# Reading a minibinder interface on the bacteriophage CI repressor

The surface that this minibinder covers on the bacteriophage CI repressor is largely helical, with acidic residues beside a patch of tyrosine, leucine and methionine. The starting design also reaches the target's C-terminal stretch.

Target sequence: MTHSIQPNGVPELTLGWRIQMAIDAAGLKQTDLMDYFELSRGTISRWCRDDGVPPKRHQIMQIALMTGVNATWLETGKTPTGGGGGEENTDYGLKVRSSTN

Starting binder, 85 residues: MSEEEEYSVEEVMRLIRRLEGLFDPEFIRYLERKLRRYLEYREAARRSGLPPSPRRDRIFRLRLRTYYRLLLKEIEEEEEERRRR

In silico complex, binder last:
Amino acid sequence: MTHSIQPNGVPELTLGWRIQMAIDAAGLKQTDLMDYFELSRGTISRWCRDDGVPPKRHQIMQIALMTGVNATWLETGKTPTGGGGGEENTDYGLKVRSSTN
Amino acid sequence: MSEEEEYSVEEVMRLIRRLEGLFDPEFIRYLERKLRRYLEYREAARRSGLPPSPRRDRIFRLRLRTYYRLLLKEIEEEEEERRRR
């Protein structure tokens, strides 16, 4: 089953798809996420299908750290710039921002 | 009591306190709660003579490793920012 198809005929790489890719790349299974988060298998499966409520930002970060994938890519689908540094320091909504706004 | 388990749990808890002002307070309380409840469960099971659950032990290790990576990464980034300044 394909996800949303863009006008250029390429399927959209969605958050759920990226989560499943991260799980597979790390040698984990959806049941490991089920156990880790103490959520139902249905909830984890729905995350991976983009069905309903998506994972919260802190859950996305935990998935990135447990799997070793780049957290910015997992949350947004954007690749790190330059390809040189490897890891990016991104605010996943978990930090208290030092802001003048 | 395993030194490796105490080291990991104690070290993670110590790091959480060091970085408490850096992270969302609700997230910090969530991490602490998960670690405390899990540790209490394991201790209670051992005192009752019940064998530890392999599934829960695996998840406990996954949590400890993940939290440790999160906290160390943030400490390292703070240190790098200081060196740039």

All structures here are computed, as is every verdict on whether a mutation helps, harms or leaves binding unchanged. Mutations are always in the binder, and each mutant is built on and compared with the working design, the best one so far.

## The helical face and its acidic edge

What happens when Phe27Tyr, Arg55Lys and Leu62Asn are made together? The combination is computed to be unfavorable. In the starting design, Phe27 rests against target His58, Met61 and Leu94, Arg55 forms a salt bridge with target Asp35, and Leu62 lies on target Tyr36 and Met66. The mutant cannot be placed reliably on the target. Making two hydrophobic contacts more polar may be costly, but no single mutation can be blamed.

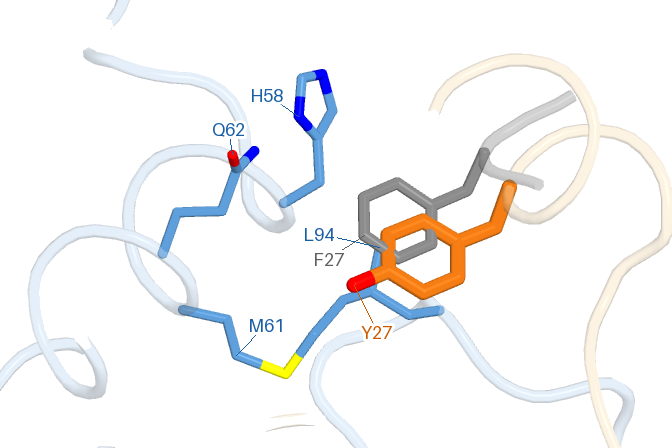
Phe27Tyr, overlaid on the earlier pose, with the old side chain gray, the new one orange and target His58, Met61, Gln62 and Leu94 blue. Each close-up shows one of several predicted models, with close polar atoms joined by dashes; the text follows the consensus of the predictions, so the two can differ.

How does Arg63Glu fare? This charge reversal is computed to be unfavorable. Arg63, on the binder's third helix, lies against target Tyr36, hydrogen-bonds to its backbone and pairs with target Glu38. With glutamate, no dependable pose emerges, probably because attraction to Glu38 becomes repulsion.

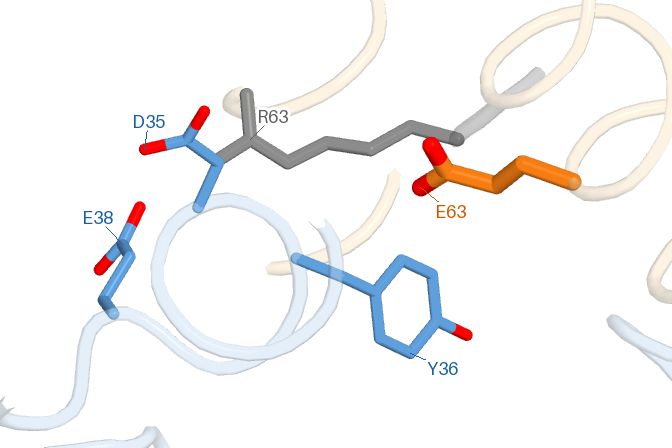
Arg63Glu with target Asp35, Tyr36 and Glu38.

What does Lys73Met do? It is computed to be favorable and enters the working design. Lys73 has no stable target contact, whereas Met73 settles against target Met61, plausibly extending the hydrophobic interface. Nearby, binder Arg65 gains a hydrogen bond to the backbone of target Met66, and binder Thr66 and Arg69 add packing on target Met66 and Leu65, respectively. Binder Ile59 loses contact with target Tyr36.

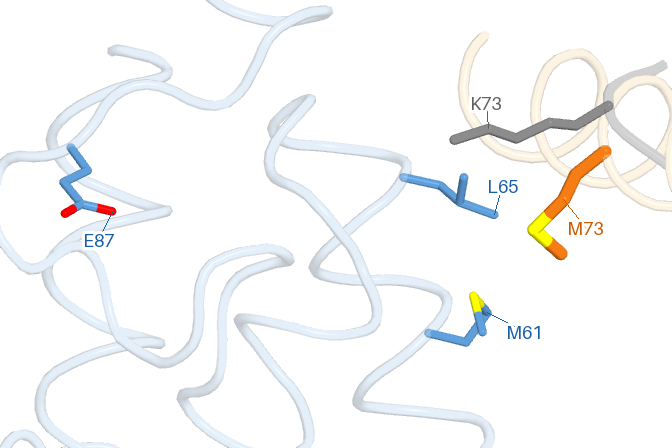
Lys73Met with target Met61, Leu65 and Glu87.

## The C-terminal stretch and the acidic edge

What follows from Glu77Ile, one helical turn along? This mutation is computed to be favorable, so it is kept. Glu77 has no persistent contact in the working design, and Ile77 only grazes target Asn89, which explains little. The benefit may be indirect: binder Met73 and Glu74 both gain contacts with target Tyr92, and binder Arg55 gains a hydrogen bond to the backbone of target Thr31.

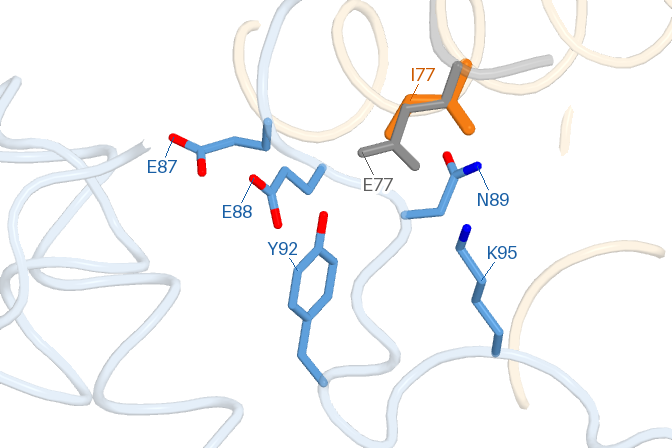
Glu77Ile, with the old binder overlaid on the new pose, near target Glu87, Glu88, Asn89, Tyr92 and Lys95.

How do Leu22Met, Phe27Ile and Arg63Asn perform as a set? They are computed to be strongly unfavorable, and the pose becomes uncertain. Beforehand, Leu22 shares a backbone hydrogen bond with target Val96, Phe27 touches target Leu94, and Arg63 engages target Asp35, Tyr36 and Glu38. Short, neutral asparagine cannot form arginine's salt bridge, though the other mutations may also contribute.

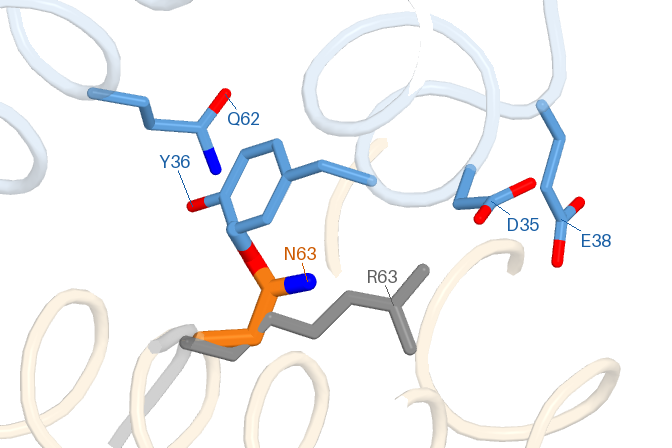
Arg63Asn with target Asp35, Tyr36, Glu38 and Gln62.

What is the effect of Glu74Arg? The swap is computed to be unfavorable. Glu74 hydrogen-bonds to target Tyr92 and forms a salt bridge with target Lys95. Arg74 merely brushes Lys95, as might be expected of two positive charges. Binder Leu22 and Phe23 also lose contacts with this stretch, although binder Met73 gains one with target Leu65.

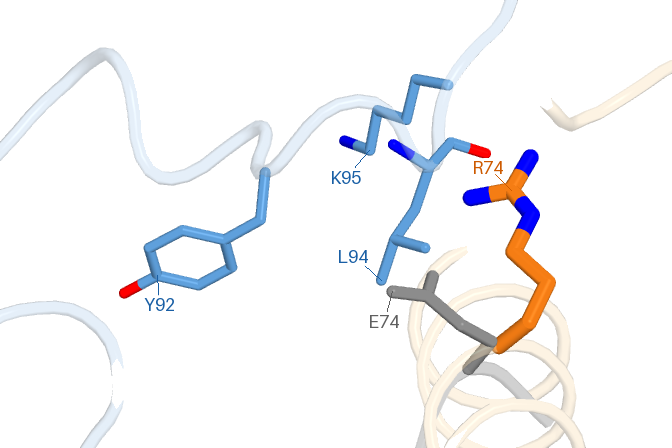
Glu74Arg with target Tyr92, Leu94 and Lys95.

Where does Arg63Lys leave the design? It is computed to be about neutral, and the working design retains arginine. Lysine keeps the packing on target Tyr36 and the salt bridge to target Glu38, but drops the hydrogen bonds to the target backbone at Asp35 and Tyr36. Binder Tyr67 gains packing on Tyr36, while binder Leu22 and Phe23 lose C-terminal contacts. A long, positive side chain appears to matter more than those hydrogen bonds.

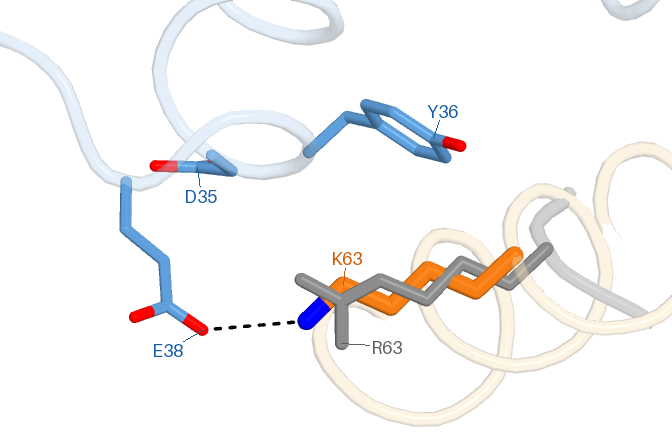
Arg63Lys with target Asp35, Tyr36 and Glu38.

## Around target Tyr36 and His58

What comes of Tyr67Leu? The result is computed to be unfavorable. Tyr67 only skims target Tyr36 and Gln62, and Leu67 makes no lasting contact. Despite some new packing elsewhere, binder Arg63 loses its salt bridge to target Glu38, and both it and binder Arg55 lose a hydrogen bond to the target backbone. The tyrosine may help position its neighbors.

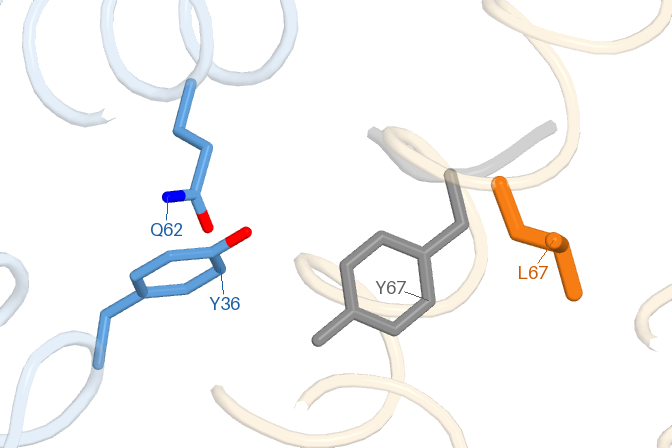
Tyr67Leu with target Tyr36 and Gln62.

How does the interface respond to Arg63Trp? Tryptophan is computed to be highly unfavorable, with no credible pose. It could in principle pack on target Tyr36 as arginine does, but it is bulky and has no charge to offer target Glu38. Hydrophobic surface seems a poor substitute here.

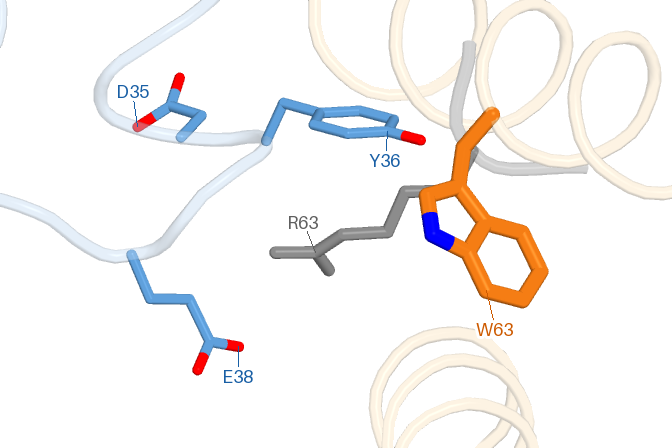
Arg63Trp with target Asp35, Tyr36 and Glu38.

What does Phe27Tyr do by itself? The added hydroxyl is computed to be unfavorable. Phe27, on the binder's second helix, contacts target Leu94, whereas Tyr27 makes only a glancing contact with target His58. Hydrogen bonds from binder Arg55 to target Thr31 and from binder Glu74 to target Tyr92 also vanish. The longer, more polar ring may disturb how the binder sits.

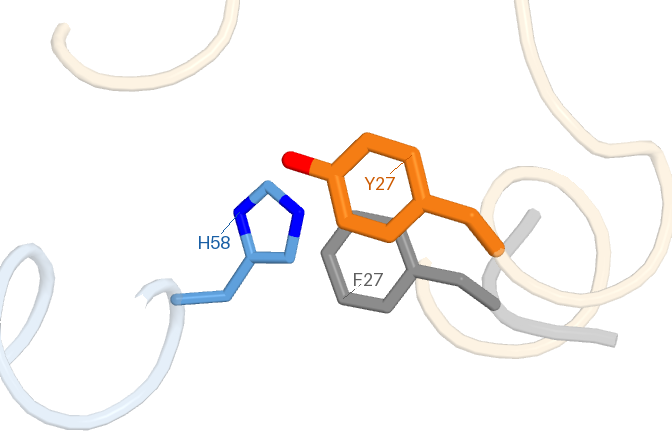
Phe27Tyr, with the old binder overlaid on the new pose, beside target His58.

And Tyr67Lys? This mutant is computed to be markedly unfavorable and has no trustworthy pose. Tyrosine's faint contacts with target Tyr36 and Gln62 do not account for so large an effect. Since leucine also falls short, the aromatic ring may support the shape of the binding face.

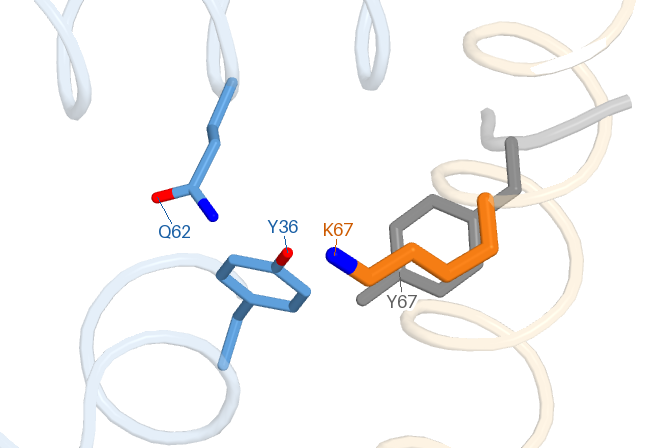
Tyr67Lys with target Tyr36 and Gln62.

## The hydrophobic patch and its borders

What do Arg63Lys, Thr66Val and Arg69Glu do in combination? The trio is computed to be favorable, and all three are carried forward. Lys63 preserves the contacts with the side chains of target Tyr36 and Glu38. Val66 touches the same target residues as threonine (Tyr36, Gln62, Leu65 and Met66), with a methyl replacing the hydroxyl. Glu69 gives up arginine's hydrogen bond to the backbone of target Leu65, but still packs on that residue and reaches target Tyr92.

The pose shifts: binder Phe27, Lys34 and Ile59 gain packing on target His58, Glu38 and Tyr36, respectively, while binder Leu22 and Phe23 lose C-terminal contacts. Valine plausibly suits this mostly nonpolar site, and Arg63Lys alone is computed to be neutral, but the credit cannot be assigned to one mutation.

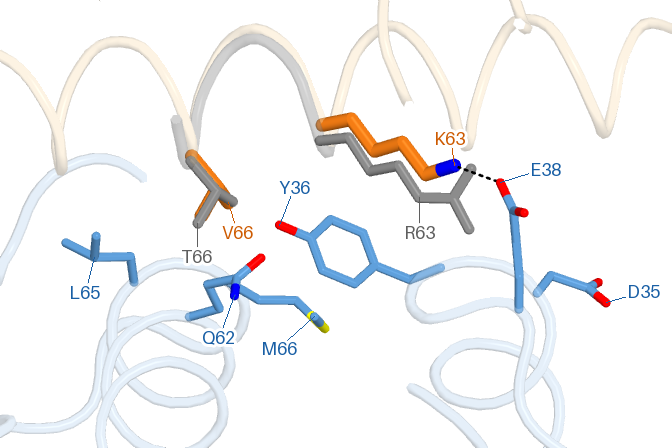
Thr66Val and Arg63Lys, with the old binder overlaid on the new pose, among target Asp35, Tyr36, Glu38, Gln62, Leu65 and Met66.

What is the verdict on Phe27Asp, Ile59Tyr and Val66Leu? Together they are computed to be very unfavorable, leaving the binder's placement unresolved. In the working design, Phe27 meets target His58 and Gln62, Ile59 meets target Asp35 and Tyr36, and Val66 sits amid the hydrophobic patch. Losing the ring at 27, crowding at 59 or 66, or both could be responsible.

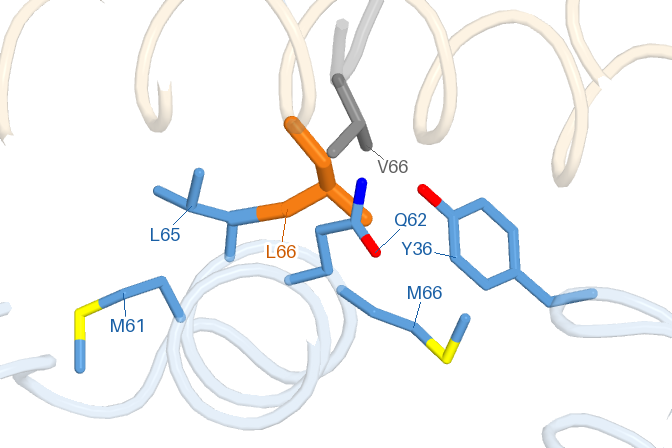
Val66Leu with target Tyr36, Met61, Gln62, Leu65 and Met66.

How do Phe27Arg and Arg37Lys turn out? The pair is computed to be strongly unfavorable, without a convincing pose. Arg37 has only a marginal contact with target Glu38, and lysine retains its charge. Suspicion therefore falls more on replacing the ring that lies against target His58 and Gln62, though this mutant does not separate the two.

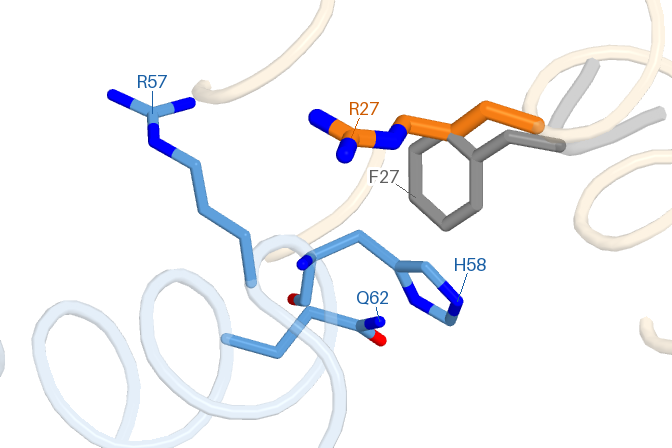
Phe27Arg, overlaid on the earlier pose, with target Arg57, His58 and Gln62.

## Around target Glu38 and Met66

What does Lys63Asp bring? It is computed to be sharply unfavorable, and no reliable pose is found. Lysine runs along target Tyr36 and pairs with target Glu38. Aspartate is probably too short for that packing and, like glutamate, carries a charge that would repel Glu38.

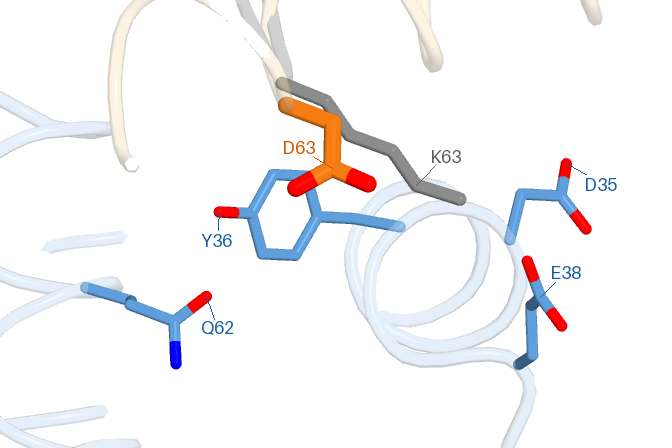
Lys63Asp, overlaid on the earlier pose, with target Asp35, Tyr36, Glu38 and Gln62.

What results from pairing Arg37Lys with Leu72Ala? This mutant is computed to be favorable and becomes the working design. Where Arg37 hardly reaches target Glu38, Lys37 packs against it and forms a salt bridge. Neither leucine nor alanine at 72 holds a target contact. The new ion pair is a plausible cause, but an indirect effect of Ala72 remains possible.

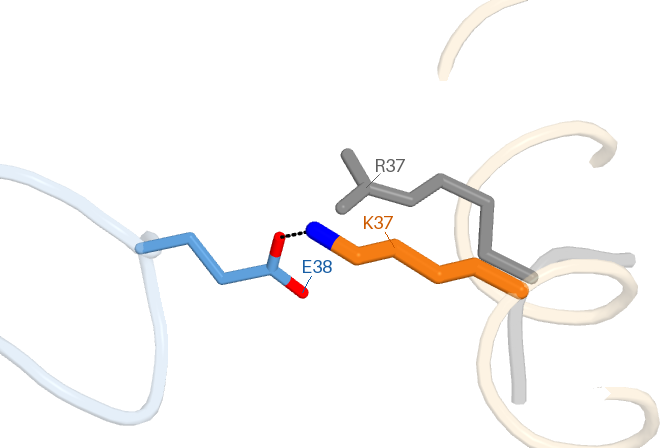
Arg37Lys with target Glu38.

How do Lys34Tyr, Leu62Gly and Glu69Ala compare with the working design? The set is computed to be highly unfavorable, with no well-defined pose. It removes the charge with which Lys34 pairs with target Glu38, the Leu62 side chain that covers target Tyr36 and Met66, and most of the Glu69 side chain that rests on target Leu65. Glycine may also weaken the helix. These possible costs cannot be separated.

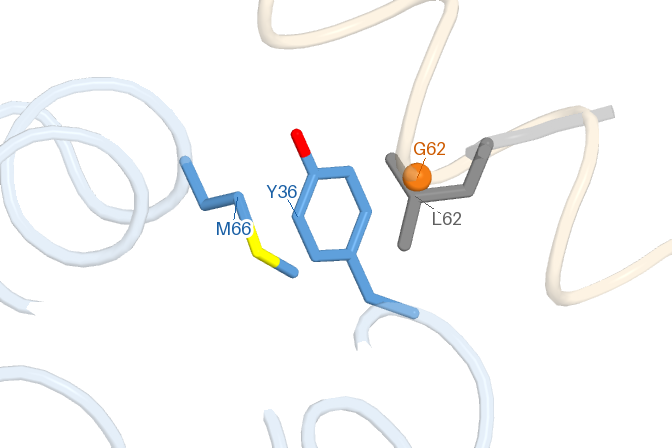
Leu62Gly with target Tyr36 and Met66.

## What this target wants

The best design carries Arg37Lys, Arg63Lys, Thr66Val, Arg69Glu, Leu72Ala, Lys73Met and Glu77Ile. Relative to the start it is computed to be far more favorable, and its interface is predicted with confidence.

Final sequence: MSEEEEYSVEEVMRLIRRLEGLFDPEFIRYLERKLRKYLEYREAARRSGLPPSPRRDRIFRLKLRVYYELLAMEIEIEEEERRRR

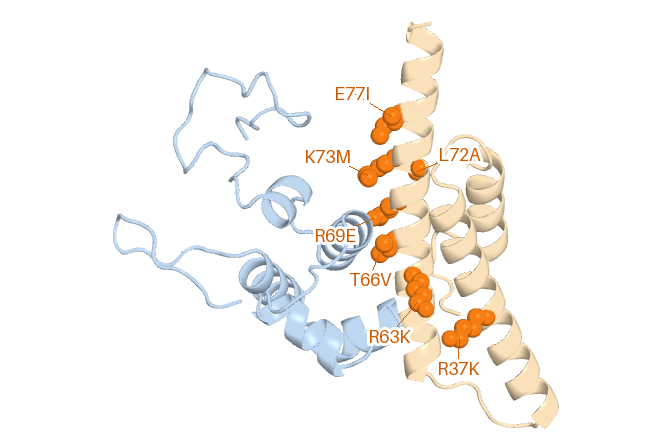
The final complex, with the target pale blue, the binder pale orange and side chains that differ from the start as orange spheres.

The predictions favor positive charge along the target's acidic edge. Binder Lys34, Lys37 and Lys63 surround target Glu38, while binder Arg55 pairs with target Asp32 and Asp35. Position 63 does best with lysine or arginine, which can also lie along target Tyr36.

Beside these charges, the predictions favor nonpolar packing from binder Ile59, Leu62, Val66 and Leu70 across target Tyr36, Leu65 and Met66, with binder Arg65 hydrogen-bonding to the target backbone and binder Glu69 resting on target Leu65. They also prefer binder Phe27 against target His58, and Tyr67, Met73 and Ile77 in the binder, although these three are not among the final model's main contacts.

The changes to avoid, by these predictions, are an acid or tryptophan at binder position 63, arginine at 74 opposite target Lys95, leucine or lysine at 67, and tyrosine at 27. Other replacements of Phe27, and polar or glycine replacements of Leu62, also look risky, though they are tested only alongside other mutations.